# Nanobody mutations at the surface of a cupin domain

An aspartate on a β-strand is the most distinctive residue of this site, a negative charge on a surface that also offers histidines, aromatic rings and exposed backbone. The target is a cupin domain-containing protein from Alphaproteobacteria, possibly one domain of it, and the binder is a nanobody (VHH). All structures and binding changes here are computational predictions, not laboratory measurements.

Target sequence: MAKVIRVSDKSDIQEAPGLDAVAELGIEYGVLAEMPARGLSFAKGRVPSGGTVPMHAGPGDYALFVTAGSGFLTLYNAEGAETDRLRYAPGDLILFPPNSQHGWINDAETDFEWFGVDIAAG

Starting nanobody: QVQLVESGGGLVQAGGSLRLSCAASGSISPSARMGWYRQAPGKQRDFLAVIVSDSGIRYADSVKGRFTISRDNAKNTAYLQMNSLKVEDTAVYYCAAEIIGGGGLVYWGQGTQVTVSS

Modelled complex:
């Protein structure tokens, strides 16, 4: 049966798995839905105003759609040096291939918010 | 903070079996993806298997039918049962825990050596 999940409602953000690890990065997020047999998970997330998120990456694909806020996506080379800063804005779709080292700078006075799809390796 | 420790590696003859374990310290959600990867000398790290739940298991074609991933959430541990081992399975084997919804957040173990002799 089809389900409607309201991404923009902050009351739907639940305590995310591994909260201490996410808090260490300065990200808050909640899982909205999962399709584990297909390797898919759907989540929403937030970086508070003024927050920065250090370099990180994962072995799967990740797709992120910006729902609120403007700031910078930081990109890094294999040696860990920052190579680019790309401005994001609401309505942007950002795709992260496996092992894409990146971070965030939310230099705005409002929160950076997104909807994301985690795609498992394999 | 989450730390992953692999164990169970070692030397084994071709055709033999090994069972790798990956014990997690700290709190890992039952919905986190646990995975196994390997890296042979001079090669890139290869995906082998990932598990979220009994219905959320995926394998690389190269190991399907020979390797089995499983998970014991009560012990906070993932396992890789490796059967019918071949010399080309020689590698350092890594455990990974992917935090779902974390924007590519993953924890890696330090690795355990598996050596398959002819």
């Amino acid at each position: 049966m089809a389900k409607v999940i309201r991404v923009s409602d902050k009351s739907d953000i639940q305590e995310a798995p591994g909260l201490d690890a996410v808090a260490e990065l300065g990200i808050e997020y909640g899982v909205l839905a999962e399709m584990p047999a297909r390797g898919l998970s759907f989540a929403k997330g937030r970086v508070p105003s003024g927050g920065t998120v250090p370099m990180h990456a994962g072995p799967g694909d990740y797709a992120l759609f910006v729902t609120a806020g403007s700031g910078f996506l930081t990109l890094y080379n294999a040696e860990g040096a920052e190579t680019d800063r790309l401005r994001y804005a609401p309505g942007d779709l950002i795709l992260f291939p496996p092992n894409s080292q990146h971070g965030w700078i939310n230099d705005a006075e409002t929160d950076f918010e997104w909807f994301g799809v985690d795609i498992a390796a394999g | 903070q989450v730390q992953l420790v692999e164990s169970g590696g070692g030397l084994v003859q071709a055709g033999g079996s090994l069972r790798l374990s990956c014990a997690a310290s700290g709190s890992i959600s039952p919905s986190a993806r646990m995975g196994w990867y390997r890296q042979a000398p001079g090669k890139q790290r290869d995906f082998l298997a990932v598990i979220v739940s009994d219905s959320g298991i995926r394998y690389a074609d190269s190991v399907k039918g020979r390797f089995t991933i499983s998970r014991d959430n009560a012990k906070n541990t993932a396992y890789l049962q490796m059967n019918s081992l071949k010399v080309e399975d020689t590698a350092v084997y890594y455990c990974a825990a992917e935090i779902i919804g974390g924007g590519g957040l993953v924890y890696w173990g330090q690795g355990t050596q598996v050596t398959v002799s002819s």

Numbering is sequential along each chain, not by an antibody scheme. All mutations are in the binder. Each design is made from, and compared with, the reference: the best design so far, initially the starting nanobody.

## Design 1

The p.Arg33Trp/p.Gly102Val design is predicted to bind more tightly and becomes the reference. In CDR1, Arg33 hydrogen-bonds to target Ser41 and the backbone of Gly39 and Asp118. Trp33 trades these bonds for broad packing over target Gly39, Leu40, Ser41, Asp118, Ile119 and Ala120.

In CDR3, Val102 replaces a glycine that makes little contact, packing against target Leu25, Ile27 and Tyr29 and bonding through its backbone to His56. Added nonpolar burial at either position may outweigh the lost hydrogen bonds, which include those from binder Gly103 to target His56 and His102.

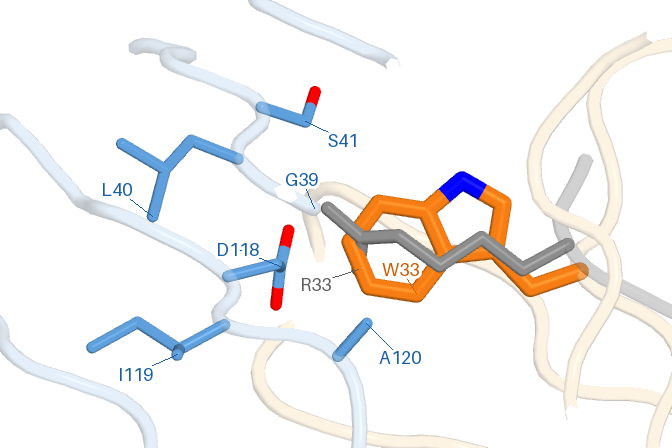
Close-up of p.Arg33Trp (old side chain gray, new orange) with target residues Gly39–Ser41 and Asp118–Ala120 (blue). Here and below, any dashes link polar atoms that lie close in one sampled model; the text counts only contacts that most of the models share.

## Design 2

With p.Glu98Ser/p.Gly101Lys/p.Val102Asp/p.Gly103Leu, predicted binding is greatly reduced. No reliable complex is obtained, so the new contacts are unknown. In the reference, CDR3 Gly101 bonds through its backbone to target Asp118, and Val102 lies on a hydrophobic patch. Burying a charge in that patch could be costly, as could crowding the glycine positions.

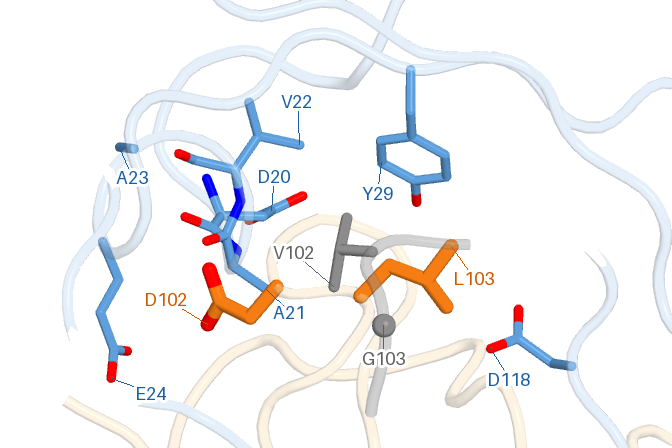
p.Gly103Leu and p.Val102Asp, overlaid on the reference pose, with target Asp20–Glu24, Tyr29 and Asp118.

## Design 3

The combination p.Gly56Asp/p.Arg58Lys/p.Ile99Met/p.Val102Lys is predicted to diminish binding sharply, leaving the binder's placement uncertain. CDR2 Arg58 normally bonds to the backbone of target Gly122, and CDR3 Ile99 rests on target Ala21. Position 102 again receives a charge, now positive, although the accompanying mutations obscure its share of the loss.

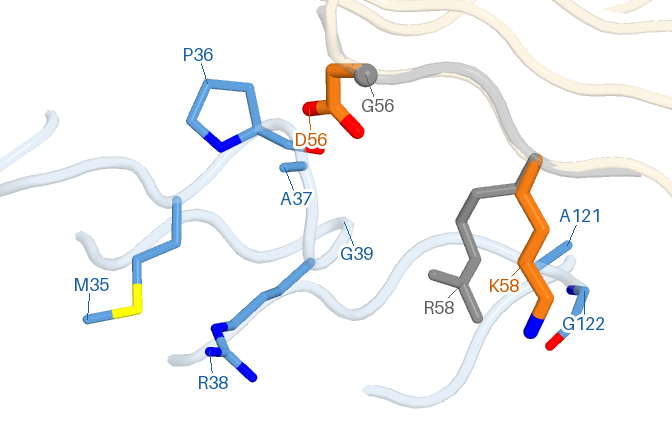
p.Arg58Lys and p.Gly56Asp, overlaid on the reference pose, with target Met35–Gly39, Ala121 and Gly122.

## Design 4

The p.Val50Leu/p.Val52Trp design is predicted to bind more weakly. In CDR2, Leu50 firms up a marginal contact with target Ala120, while Trp52 keeps the valine's packing on target Pro36 and adds a hydrogen bond to Glu34. However, binder Trp33 loses target Leu40, so the extra bulk may disturb a neighbor's fit.

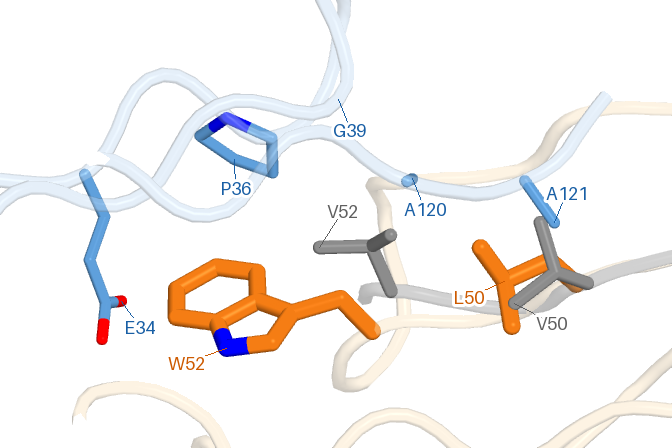
p.Val52Trp and p.Val50Leu with target Glu34, Pro36, Gly39, Ala120 and Ala121.

## Design 5

For p.Val52Glu/p.Ser53Phe, predicted binding is reduced. Glu52 still touches target Pro36 but brings a negative charge close to Glu34, a plausible source of repulsion. Phe53 replaces a serine that grazes target Pro36 and finds no stable partner. A new hydrogen bond from binder Gln1 to target Glu24 does not compensate.

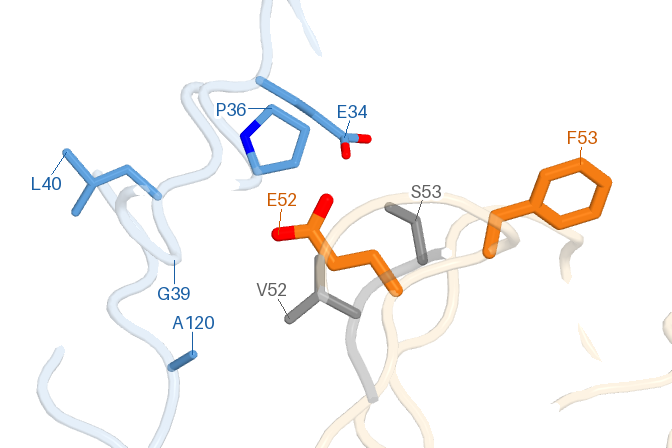
p.Val52Glu and p.Ser53Phe with target Glu34, Pro36, Gly39, Leu40 and Ala120.

## Design 6

Introducing p.Ser55Pro/p.Glu98Pro is predicted to diminish binding severely, and no dependable pose emerges. CDR2 Ser55 only brushes target Pro36 and Ala37, whereas Glu98, at the base of CDR3, packs against target Pro59. Proline restricts the backbone and removes an amide hydrogen, so either loop may be distorted.

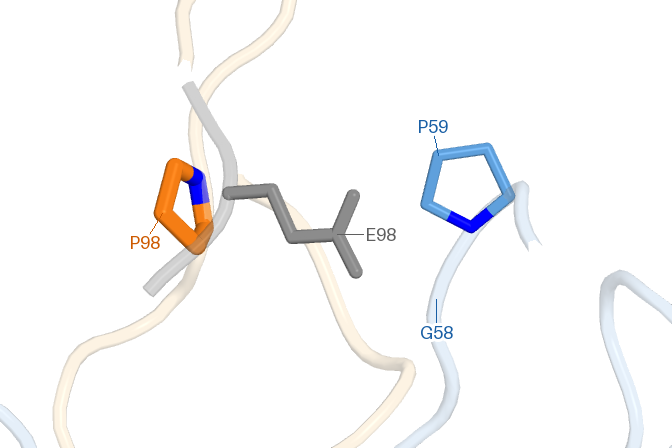
p.Glu98Pro, overlaid on the reference pose, with target Gly58 and Pro59.

## Design 7

The p.Glu98Ser/p.Gly103Leu design is predicted to bind far more weakly, with no convincing docked arrangement. This subset of design 2 shows that the loss can occur without charges at positions 101 and 102. Serine may give up the packing on target Pro59, or leucine may suit the polar groups of target His56, Tyr62 and His102 poorly.

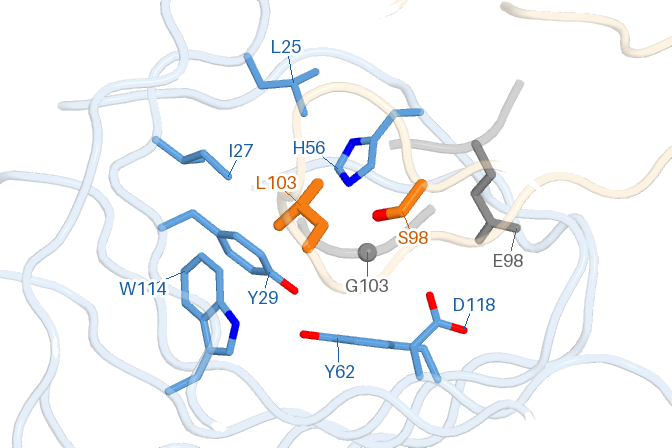
p.Gly103Leu and p.Glu98Ser with target Leu25, Ile27, Tyr29, His56, Tyr62, Trp114 and Asp118.

## Design 8

With p.Ser53Ile/p.Tyr107Phe, predicted binding is essentially unchanged, and the reference stays. Ile53 gains packing against target Glu34. At the end of CDR3, Phe107 lacks the tyrosine's hydrogen bond to target Glu24 and rests on Ala21 instead. These changes may cancel, or each may matter little.

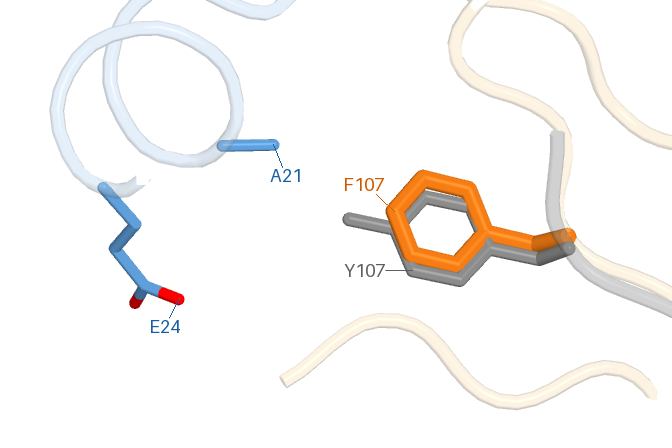
p.Tyr107Phe with target Ala21 and Glu24.

## Design 9

The pair p.Trp33Arg/p.Ser55Asp is predicted to diminish binding. The restored arginine packs only against target Asp118 and Ala120, without its original hydrogen bonds, and binder Val52 loses target Pro36. Asp55 gains a backbone hydrogen bond with target Ala37. The result agrees with a benefit from tryptophan's broad face, although position 33 does not change alone.

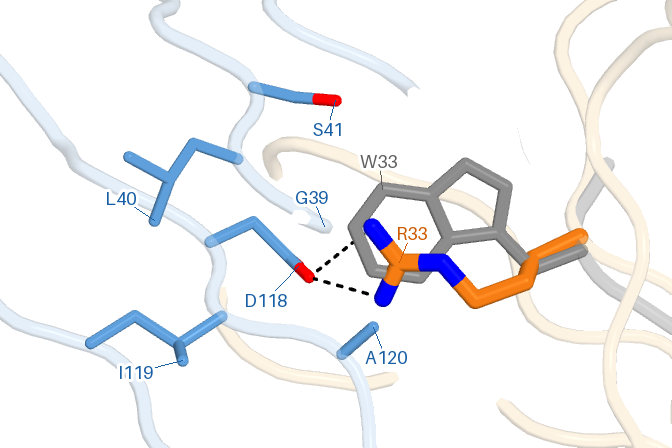
p.Trp33Arg with target Gly39–Ser41 and Asp118–Ala120.

## Design 10

Predicted binding is greatly reduced by p.Ser27Gln/p.Val52Tyr, and the complex cannot be modelled with confidence. CDR1 Ser27 has no persistent target contact, which makes position 52 the likelier cause. Together with designs 4 and 5, this suggests that a compact side chain fits best beside target Pro36.

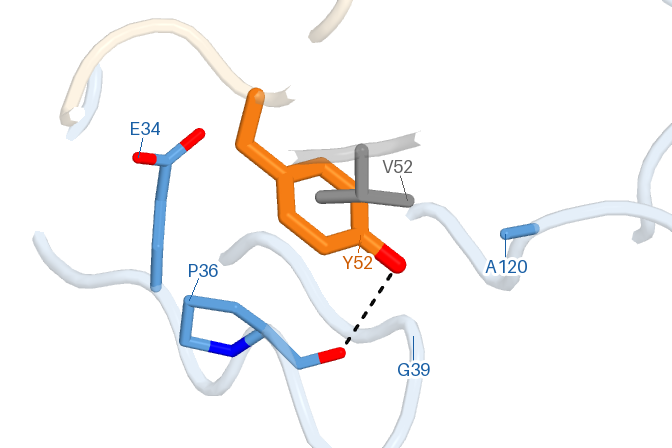
p.Val52Tyr with target Glu34, Pro36, Gly39 and Ala120.

## Design 11

The p.Ser27Tyr/p.Ile99Leu/p.Gly101Leu/p.Gly104Ile design is predicted to bind much more weakly and has no well-defined pose. Both CDR3 glycines normally bind through their backbone, Gly101 to target Asp118 and Gly104 to target Ala57 and Gly58. Branched side chains may prevent this close approach.

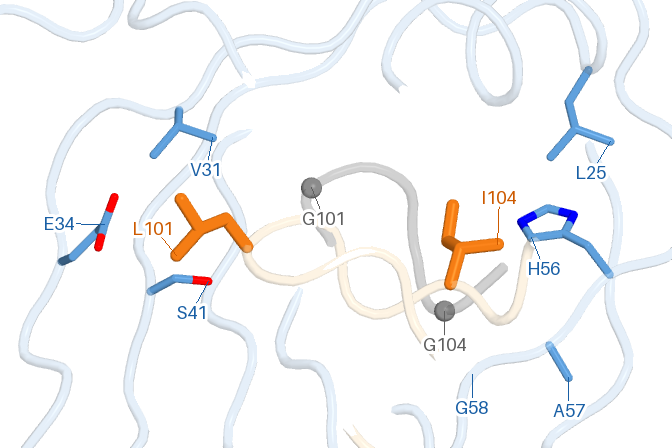
p.Gly104Ile and p.Gly101Leu with target Leu25, Val31, Glu34, Ser41 and His56–Gly58.

## Design 12

For p.Ile100Tyr/p.Gly103Val/p.Gly104Thr/p.Val106Phe, predicted binding is sharply reduced, with no trustworthy placement. In the reference, Ile100 packs against target Asp118 and Val106 against target Pro59. Every mutation enlarges a CDR3 residue, so the loop may no longer fit, but no single cause can be identified.

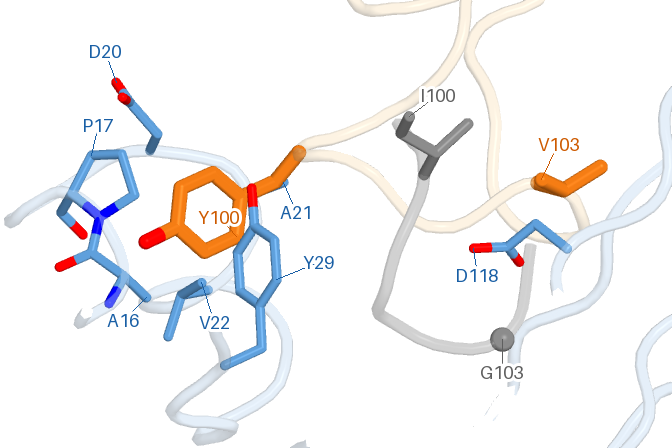
p.Ile100Tyr and p.Gly103Val, overlaid on the reference pose, with target Ala16, Pro17, Asp20–Val22, Tyr29 and Asp118.

## Design 13

Making p.Ser55Arg/p.Glu98Asn is predicted to diminish binding greatly, again leaving the pose unresolved. Removing the charge of Glu98 near target Asp118 might seem helpful, yet serine, proline and asparagine here all accompany large losses. The glutamate may support CDR3 or matter for packing on target Pro59, though it is never replaced alone.

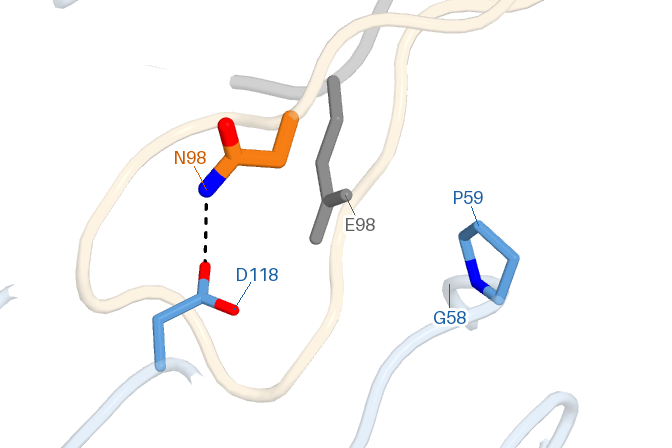
p.Glu98Asn with target Gly58, Pro59 and Asp118.

## Design 14

The p.Gly56Phe/p.Val106Ile design is predicted to bind more weakly. Where CDR2 Gly56 makes only glancing contact, Phe56 covers target Ala37, Arg38, Gly39 and Ala120. Ile106 retains target Pro59. However, binder Tyr37 loses target Pro59 and binder Arg58 loses its bond to target Gly122, suggesting that the added bulk shifts the nanobody.

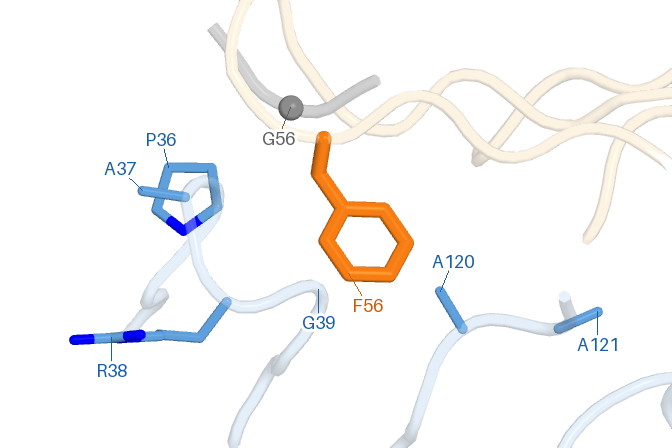
p.Gly56Phe with target Pro36–Gly39, Ala120 and Ala121.

## Design 15

The pair p.Leu105His/p.Val106Ala is predicted to boost binding and gives the new reference. His105 keeps the leucine's contact with target Leu25 and exchanges Ala21 and Glu24 for His56. Ala106 gives up packing on target Pro59 but forms a backbone hydrogen bond with Ala57.

Binder Gly103 regains its bonds to target His56 and His102, and Tyr107 bonds to the backbone of target Ala21. The two mutations may together let CDR3 settle closer.

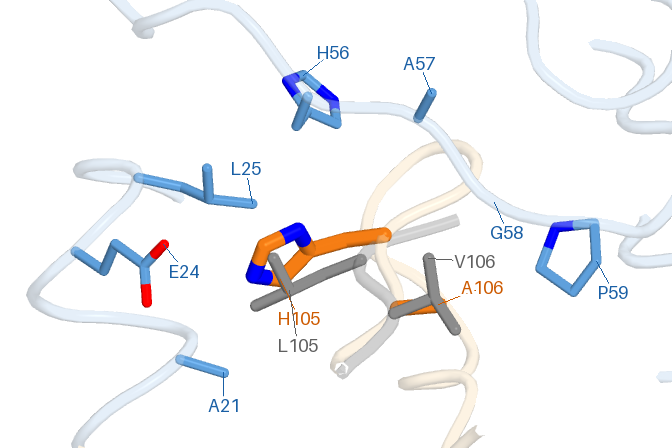
p.Leu105His and p.Val106Ala with target Ala21, Glu24, Leu25 and His56–Pro59.

## Design 16

With p.Trp33Tyr/p.Gly104Val, predicted binding is greatly reduced, and no credible complex forms in the model. Tyrosine offers a smaller ring to the target surface that Trp33 covers. Valine, like isoleucine and threonine earlier, adds a β-branch where binder Gly104 pairs with target Ala57 and Gly58. Either could be responsible.

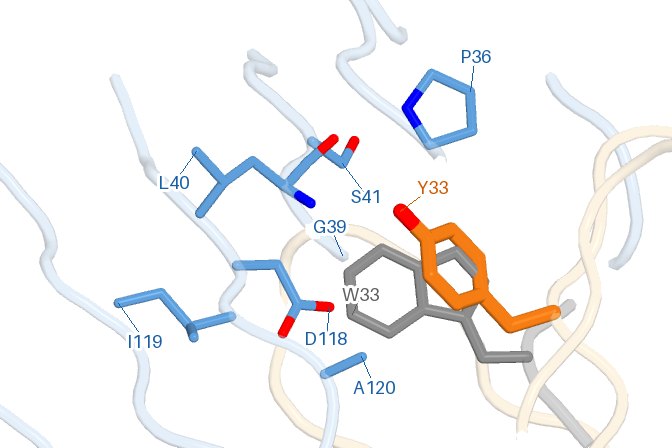
p.Trp33Tyr with target Pro36, Gly39–Ser41 and Asp118–Ala120.

## Design 17

The p.Ser31Asn/p.Gly56Ser/p.Ile100Val/p.Gly103Asp design is predicted to bind more tightly and becomes the reference. Whereas Gly103 bonds only through its backbone, Asp103 forms side-chain hydrogen bonds with target His56, His102 and Trp104 and also packs against Tyr62 and Trp114. A carboxylate can accept bonds from these ring nitrogens, which the leucine and valine tried earlier cannot.

Binder Ser56 adds a bond to the backbone of target Pro36, Val100 keeps target Asp118, and Asn31 only skims target Glu34. Binder Val102 loses target Leu25 and His56. Asp103 is the likeliest contributor, but its effect is not isolated.

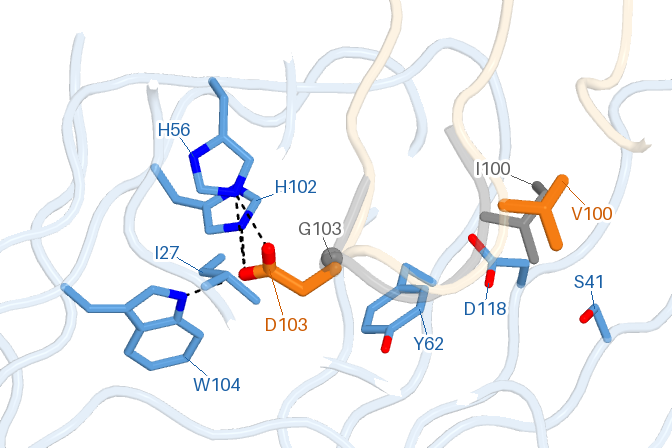
p.Gly103Asp and p.Ile100Val with target Ile27, Ser41, His56, Tyr62, His102, Trp104 and Asp118.

## The final design

Design 17 is the best overall, carrying forward the mutations of designs 1 and 15. Its interface is modelled with confidence, and it is predicted to bind far more tightly than the starting nanobody.

Final sequence: QVQLVESGGGLVQAGGSLRLSCAASGSISPNAWMGWYRQAPGKQRDFLAVIVSDSSIRYADSVKGRFTISRDNAKNTAYLQMNSLKVEDTAVYYCAAEIVGVDGHAYWGQGTQVTVSS

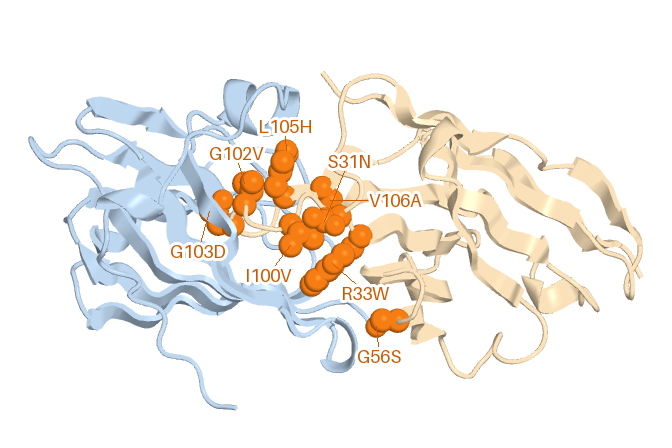
The whole final complex, with the target pale blue, the binder pale orange and side chains that differ from the start as orange spheres.

## What the target wants from a binder

These preferences are inferred from mutations made in groups. The predictions favor a CDR3 that places aspartate at 103 among target His56, His102 and Trp104, with small hydrophobic residues at 100 and 102 against target Asp118 and Tyr29. They favor glycines at 101 and 104 for backbone bonding, followed by His105 and Ala106 along target His56–Pro59, with Glu98 retained.

Outside CDR3, they favor tryptophan at 33 across target Gly39–Ser41 and Asp118–Ala120, and compact residues at 52 and 56 beside target Pro36. They disfavor charge at binder position 102, aliphatic side chains at 103, branching at 104, and bulk or negative charge at 52. Extra contacts appear to help only when the existing interface stays seated.